# A nanobody against a Chloroflexota nucleotidyltransferase

The surface this nanobody covers is largely helical, a patch of leucine, valine and alanine side chains bordered by charged residues. It belongs to a nucleotidyltransferase from Chloroflexota. All structures and binding effects here are computed, and none is an experimental finding.

Target sequence: MERVRERLDEALKALATLDKLVGLPKPTDIERDAAIQRFEYTFEMTWKAAQAYITDQGLLEASSPKNVIRASFKAGLFDEETAEKFMRLVNDRNSTVHTYKEEFAIQLYTRLAGHAALLRLWLVEIQMRIE

Starting nanobody: QVQLQESGGGLVQAGGSLRLSCAASGRTRYIKSMGWFRQAPGKEREFVAAIERLFGSTNYADSVKGRFTISRDNAKNTVYLQMNSLKPEDTAVYYCAAEDILNPGKGYDYWGQGTQVTVSS

The predicted pose of the binder on its target:
């Protein structure tokens, strides 16, 4: 349980950095690239926190982000519609290869506010259950 | 997909107290925060108080600080507004409102029908 709390704290701090950069009306290239990098890091911290929670609860899973999302859905952390949105988030994360086109980065940026909201939901649900 | 139902309004003498309740139903796990607004006749609706789901952080309009207290019962998906030292100026329809955690924009997404509070001198 204390490992879960530590990972949650790290993930929430990462999310706070991402929140500062999403939804800007006219982001600079630097702000957009930073937001994408913060999304990548926040996603890593978030699914690792969820993995720790799933393990602490004695549930069988999961060594990949998609499997942790499935386990979280089965544990009732969010509904099926939300799980589908998380799968699209993971696809966006997987597409953030280091050689990317500016057009992809611009499109991804428009989705980051929604992705940040999904990551916040996941962390909030875990936090509510351990308190 | 969230429904809000207020209760607890009524008539009270100045200096008195009332406790408003707002019960949420539907997709309540997705509520980011809940709060209260009020609208007096001929005036615009104004913010009164709000409470966040995660850590219970509260925020109050200056006009009610020290007199009103917002609280919650997460097990019942209900928030309360304890209104003490009521003044005739507090007379209004009080609306419960909720923010959806998945909506990245600002503002409140769900609203109740309102409950009347009347403070007589």

Numbering is sequential along each chain rather than by an antibody scheme, and every substitution is in the binder. Initially, its CDR3 loop rests on the nonpolar patch, CDR2 lies near the target's Val124, and CDR1 reaches toward the target's Asp79. Each mutant is made from, and compared with, the current lead, beginning with this design.

1. The first mutant changes tyrosine 30 to arginine, serine 33 to glutamate and lysine 106 to arginine. In silico, its affinity declines relative to the current lead. Tyr30 in CDR1 hydrogen-bonds to the target's Asp79 and Thr82 and leans on Leu121, while the other two positions make no steady contact. Losing the ring may be costly, but the mutant has no reliable modelled position in which to check.

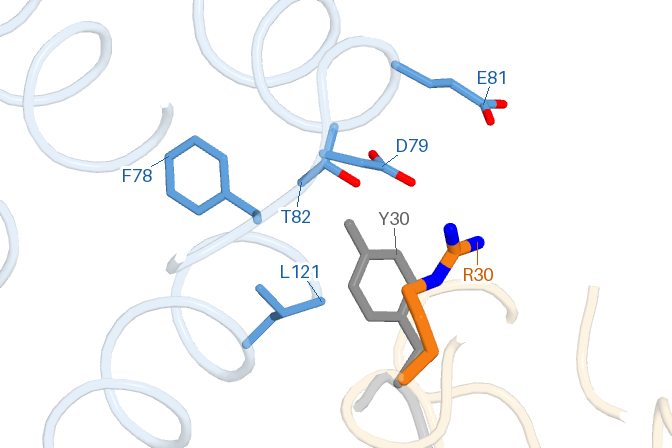
Tyrosine 30 to arginine near target Asp79, Thr82 and Leu121, with the old side chain gray, the new one orange and target residues blue. The close-ups each come from a single predicted structure, whose polar contacts are dashed; only those that persist from model to model count as bonds in the text.

2. Tyrosine 30 to arginine is paired with glutamate 52 to aspartate, and the mutant is predicted to bind less strongly. Glu52 in CDR2 has no lasting contact to lose, so suspicion falls on the missing tyrosine, although the uncertain docking leaves this open.

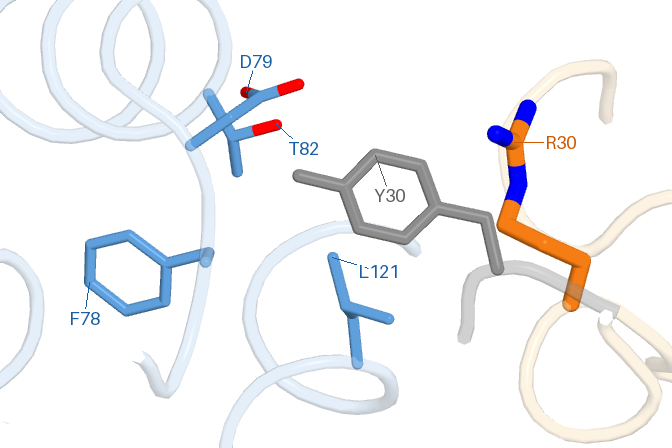
Tyrosine 30 to arginine beside target Phe78, Asp79, Thr82 and Leu121.

3. For tyrosine 30 to arginine with arginine 53 to isoleucine, the computed verdict is destabilizing for binding. Arg53 in CDR2 forms a salt bridge with the target's Glu125 and lies against Met128. Isoleucine cannot pair with a charge, so two polar anchors may go at once, and no clear binding mode emerges.

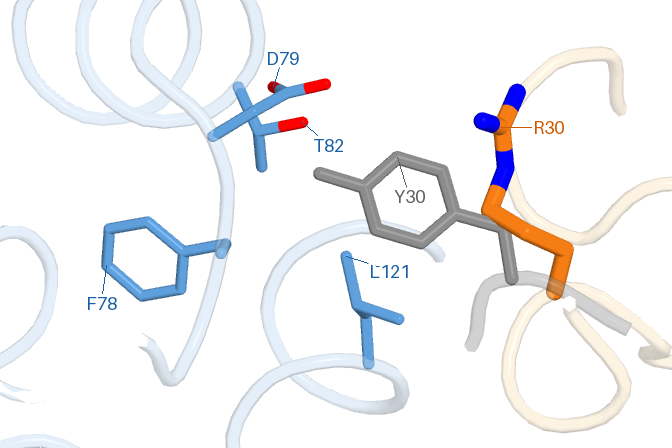
Tyrosine 30 to arginine among target Phe78, Asp79, Thr82 and Leu121.

4. With arginine 27 to threonine, arginine 53 to lysine and leucine 54 to phenylalanine, modelled affinity falls. Threonine cannot keep Arg27's salt bridges to the target's Asp79 and Glu81. Lysine preserves the charge at 53, while phenylalanine adds bulk where Leu54 meets the target's Val124 and Gln127. The mutant cannot be placed reliably, and the effects cannot be separated.

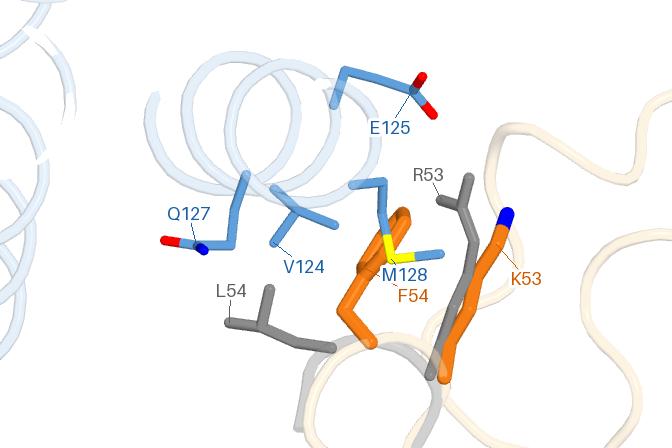
Leucine 54 to phenylalanine and arginine 53 to lysine, overlaid on the earlier pose near target Val124, Glu125, Gln127 and Met128.

5. Arginine 29 to lysine, isoleucine 101 to glutamate and leucine 102 to tyrosine together give weaker predicted binding and an unresolved complex. Arg29 hydrogen-bonds to the backbone of the target's Gly76, while Ile101 and Leu102 cover the patch around the target's Leu121. Burying a charge there could be expensive, as could fitting a larger ring.

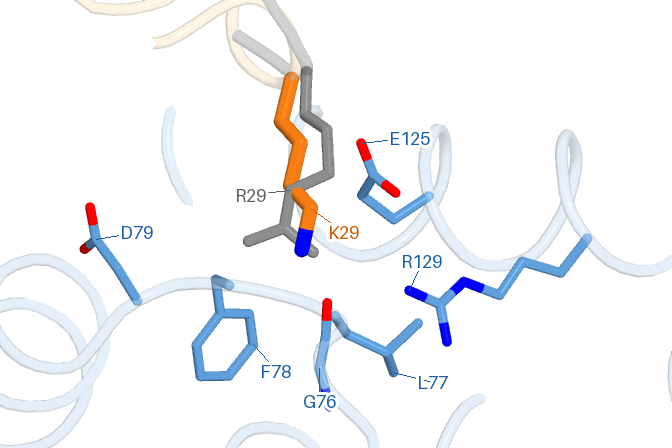
Arginine 29 to lysine, overlaid on the earlier pose near target Gly76, Asp79 and Arg129.

6. Tyrosine 30 to arginine, glutamate 52 to aspartate and aspartate 100 to tyrosine are computed to be strongly stabilizing, and this mutant becomes the current lead. The binder shifts. Arg30 keeps contact with the target's Leu121 and pairs with Glu125, which Arg29 also reaches. Asp52 forms a salt bridge with the target's Arg120, despite the like charge of nearby Asp19. The old Arg27 and Arg53 bridges, to target Asp79 and Glu125, disappear. Only Tyr100 distinguishes this from mutant 2, yet it makes no steady target contact; it may act by reshaping CDR3.

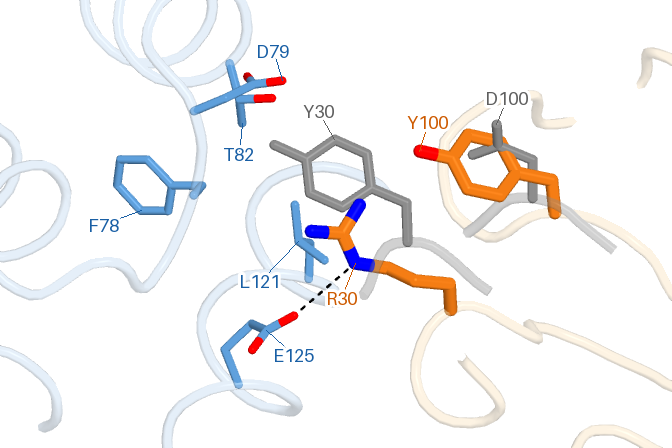
Tyrosine 30 to arginine and aspartate 100 to tyrosine, with target Asp79, Thr82, Leu121 and Glu125.

7. Arginine 30 to phenylalanine sharply lowers affinity in silico and leaves the docking uncertain. A ring could still cover the target's Leu121 but cannot pair with Glu125. An aromatic residue suited the starting arrangement, whereas the shifted one seems to need the charge.

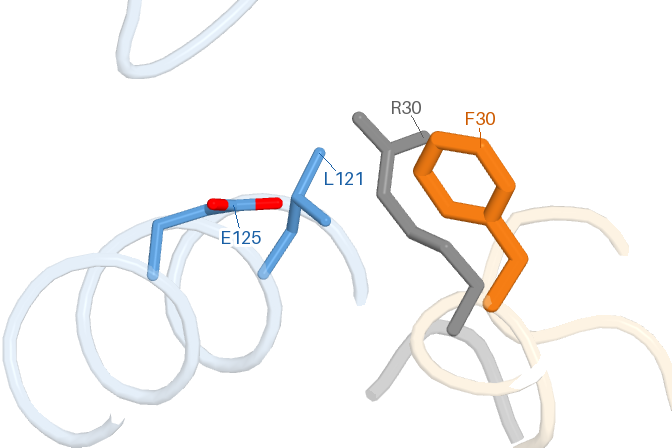
Arginine 30 to phenylalanine beside target Leu121 and Glu125.

8. With lysine 32 to asparagine, the binder is expected to hold much less strongly, and it finds no dependable position. Since the shift, Lys32 in CDR1 lies along the target's Arg120. Both are positive, so repulsion alone would suggest the opposite result. The long lysine chain probably supplies contact that asparagine is too short to make.

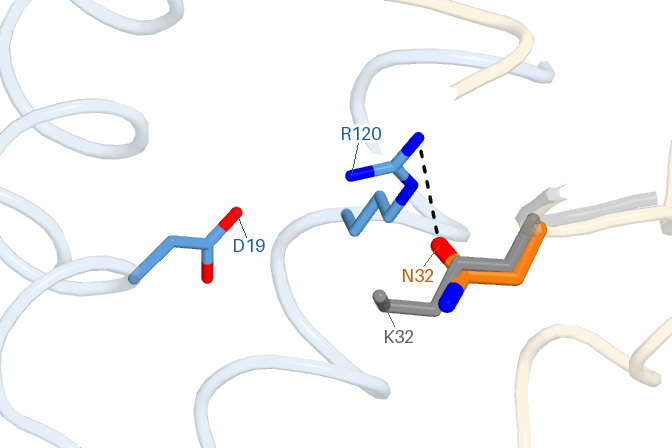
Lysine 32 to asparagine near target Asp19 and Arg120.

9. Lysine 32 to aspartate, arginine 53 to threonine and isoleucine 101 to leucine are predicted to be very destabilizing, with no trustworthy complex. Aspartate complements the target's Arg120 in charge but is also short. Arg53 now only grazes the target's Val124, while Ile101 sits against Arg120 and Leu121, making positions 32 and 101 the likelier causes.

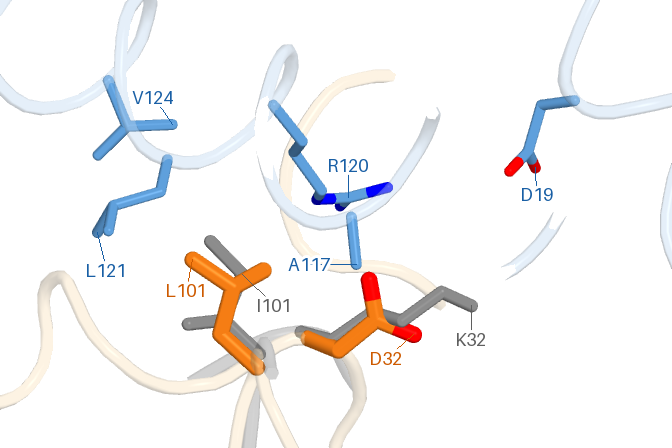
Isoleucine 101 to leucine and lysine 32 to aspartate, overlaid on the earlier pose near target Asp19, Arg120, Leu121 and Val124.

10. Serine 57 to threonine with proline 104 to valine improves modelled affinity, and both are carried forward. Position 57 stays clear of the target. Pro104 rests on the target's Ala113 and Ala117, whereas Val104 just brushes Ala117. Elsewhere, Arg30 gains a hydrogen bond to the backbone of the target's Leu77. A small loop adjustment may be responsible, but neither substitution can take the credit alone.

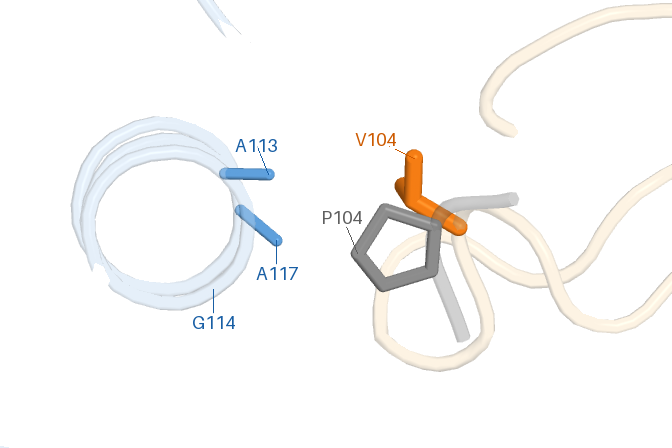
Proline 104 to valine beside target Ala113, Gly114 and Ala117.

11. Isoleucine 101 to leucine, on its own, is predicted to bind far less strongly, without a settled orientation. The two residues are equal in size and both nonpolar, but isoleucine branches nearer the backbone. That shape probably matters against the target's Arg120 and Leu121.

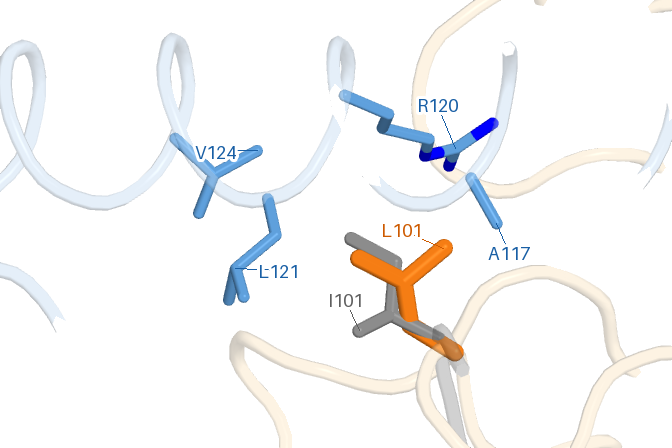
Isoleucine 101 to leucine among target Ala117, Arg120, Leu121 and Val124.

12. For arginine 29 to glutamine with isoleucine 101 to threonine, the computed verdict is a large loss, and the geometry is unclear. Glutamine gives up Arg29's salt bridge to the target's Glu125 and may alter its contact with Met128. Threonine keeps the branching at 101 but is smaller and polar. Either could account for the decline.

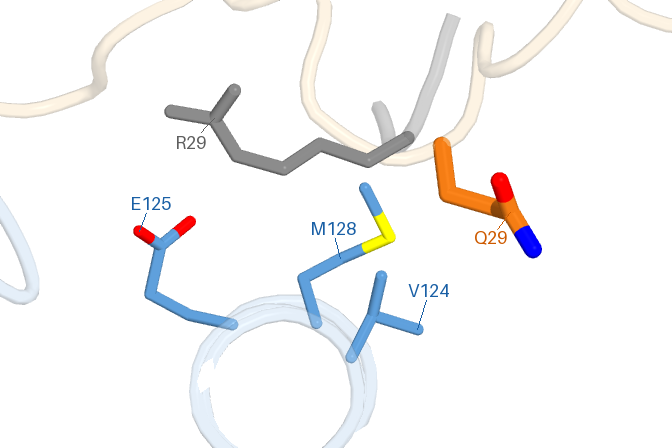
Arginine 29 to glutamine near target Val124, Glu125 and Met128.

13. Phenylalanine 55 to glycine, isoleucine 101 to serine and leucine 102 to tyrosine cut affinity steeply in silico and yield no convincing complex. Glycine removes the CDR2 ring that now covers the target's Leu15, Ala16 and Asp19. Serine shrinks position 101, and tyrosine may crowd the target's Ala117, Leu118 and Leu121, where Leu102 fits.

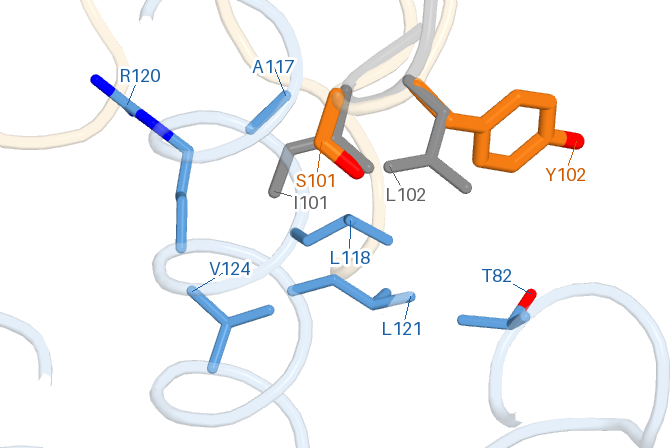
Leucine 102 to tyrosine and isoleucine 101 to serine, overlaid on the earlier pose near target Ala117, Leu118, Arg120 and Leu121.

14. With aspartate 52 to asparagine, predicted binding is much weaker and the placement doubtful. The shape hardly changes, but the charge is gone. The salt bridge to the target's Arg120 thus appears to outweigh any repulsion from its Asp19.

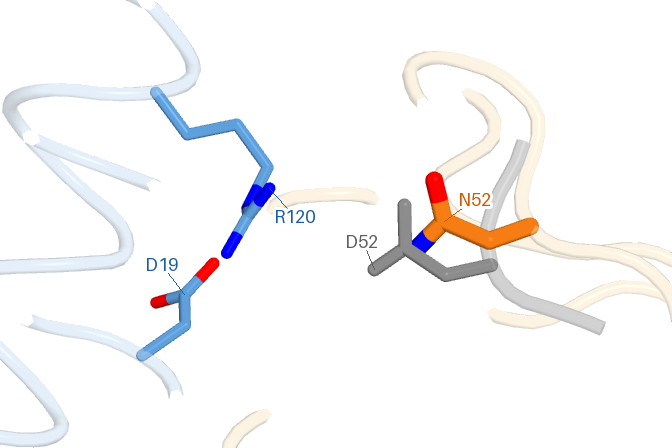
Aspartate 52 to asparagine with target Asp19 and Arg120.

15. Arginine 29 to histidine is computed to stabilize binding and becomes the current lead. A hydrogen bond replaces the salt bridge to the target's Glu125, and contact with Met128 remains. With Arg30 already pairing with that glutamate, a compact ring may serve better than another flexible, positive chain.

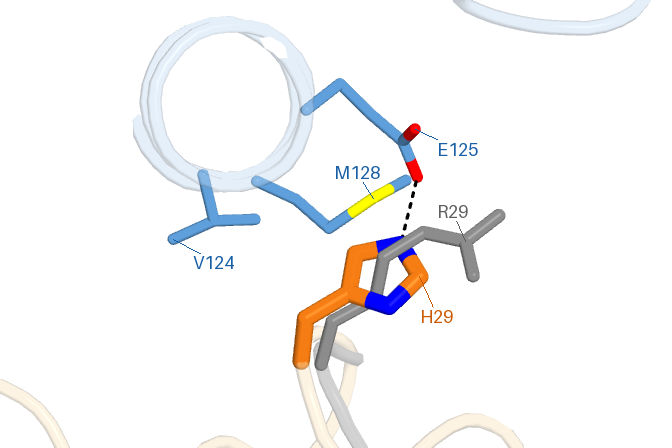
Arginine 29 to histidine beside target Val124, Glu125 and Met128.

16. Isoleucine 101 to leucine, now alongside His29, greatly reduces modelled affinity. In the current lead, Ile101 touches the target's Arg120, Leu121 and Val124, but leucine keeps only Arg120. The binder's Val104 also loses the contact it now has with the target's Ala113, suggesting that a poor fit disturbs the rest of CDR3.

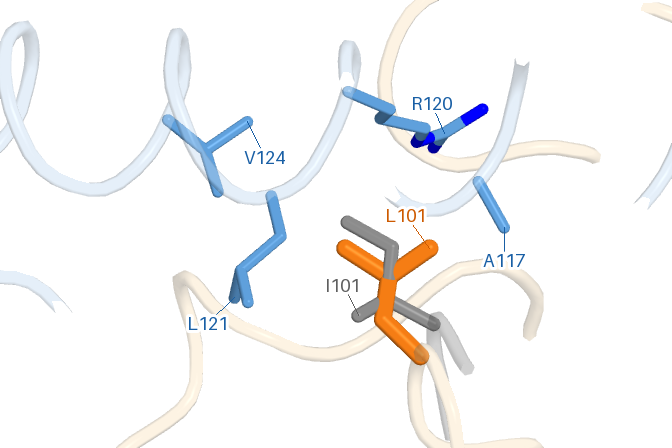
Isoleucine 101 to leucine near target Ala117, Arg120, Leu121 and Val124.

17. The mutant with aspartate 52 to proline, arginine 53 to histidine and leucine 102 to aspartate is expected to bind far more weakly, and its docking is ambiguous. Arg53 only skims the target. More plausibly, the cost lies in losing the bridge to the target's Arg120 or putting a charge against its Leu118 and Leu121.

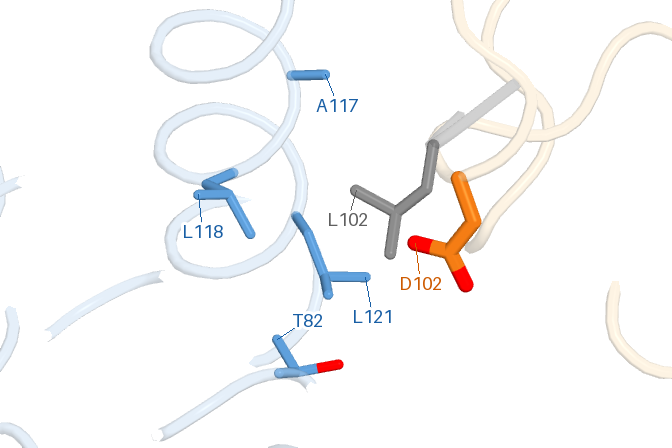
Leucine 102 to aspartate, overlaid on the earlier pose near target Thr82, Ala117, Leu118 and Leu121.

18. Arginine 27 to histidine with leucine 54 to isoleucine is predicted to be destabilizing. Neither residue at 27 holds a target contact, and both at 54 meet the target's Arg120 and Val124. Arg30 loses its hydrogen bond to the target's Leu77 backbone, but the local contacts do not explain why.

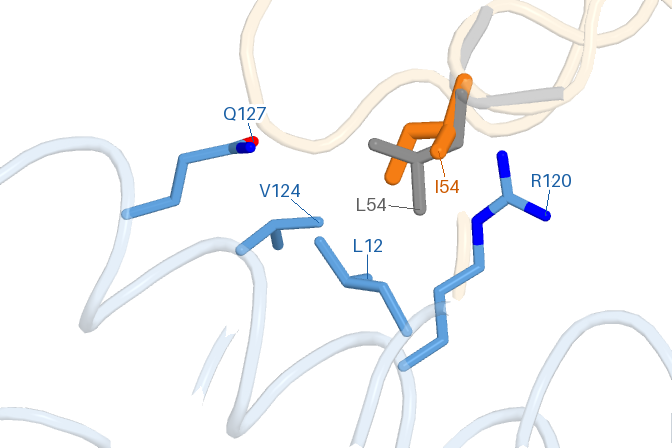
Leucine 54 to isoleucine among target Leu12, Arg120, Val124 and Gln127.

The best design overall is mutant 15, which carries His29, Arg30, Asp52, Thr57, Tyr100 and Val104. It has a confidently modelled interface and is predicted to bind far better than the start.

Final nanobody: QVQLQESGGGLVQAGGSLRLSCAASGRTHRIKSMGWFRQAPGKEREFVAAIDRLFGTTNYADSVKGRFTISRDNAKNTVYLQMNSLKPEDTAVYYCAAEYILNVGKGYDYWGQGTQVTVSS

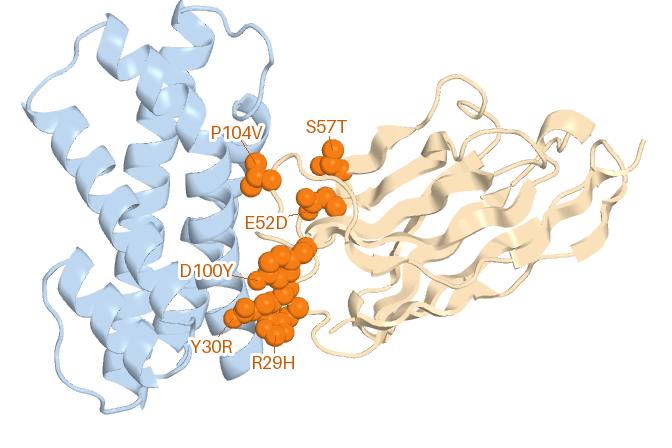
The final complex, with the target pale blue, the binder pale orange and side chains that differ from the start as orange spheres.

For this target, the predictions favor a close-fitting nonpolar centre flanked by complementary charges. At the centre, the binder's Ile101 and Leu102 cover the patch around the target's Leu121, with Leu54 and Phe55 extending the contact, although only position 101 is tested singly. On one flank, the target's Glu125 prefers positive Arg30 and hydrogen-bonding His29. On the other, its Arg120 prefers negative Asp52 and the long chain of Lys32. Tyr100 is worth keeping with Arg30 and Asp52, despite its lack of steady contact. The predictions argue against neutralizing position 30 or 52, shortening 32, or replacing Ile101 even with leucine, and, less directly, against polar or charged side chains on the nonpolar patch.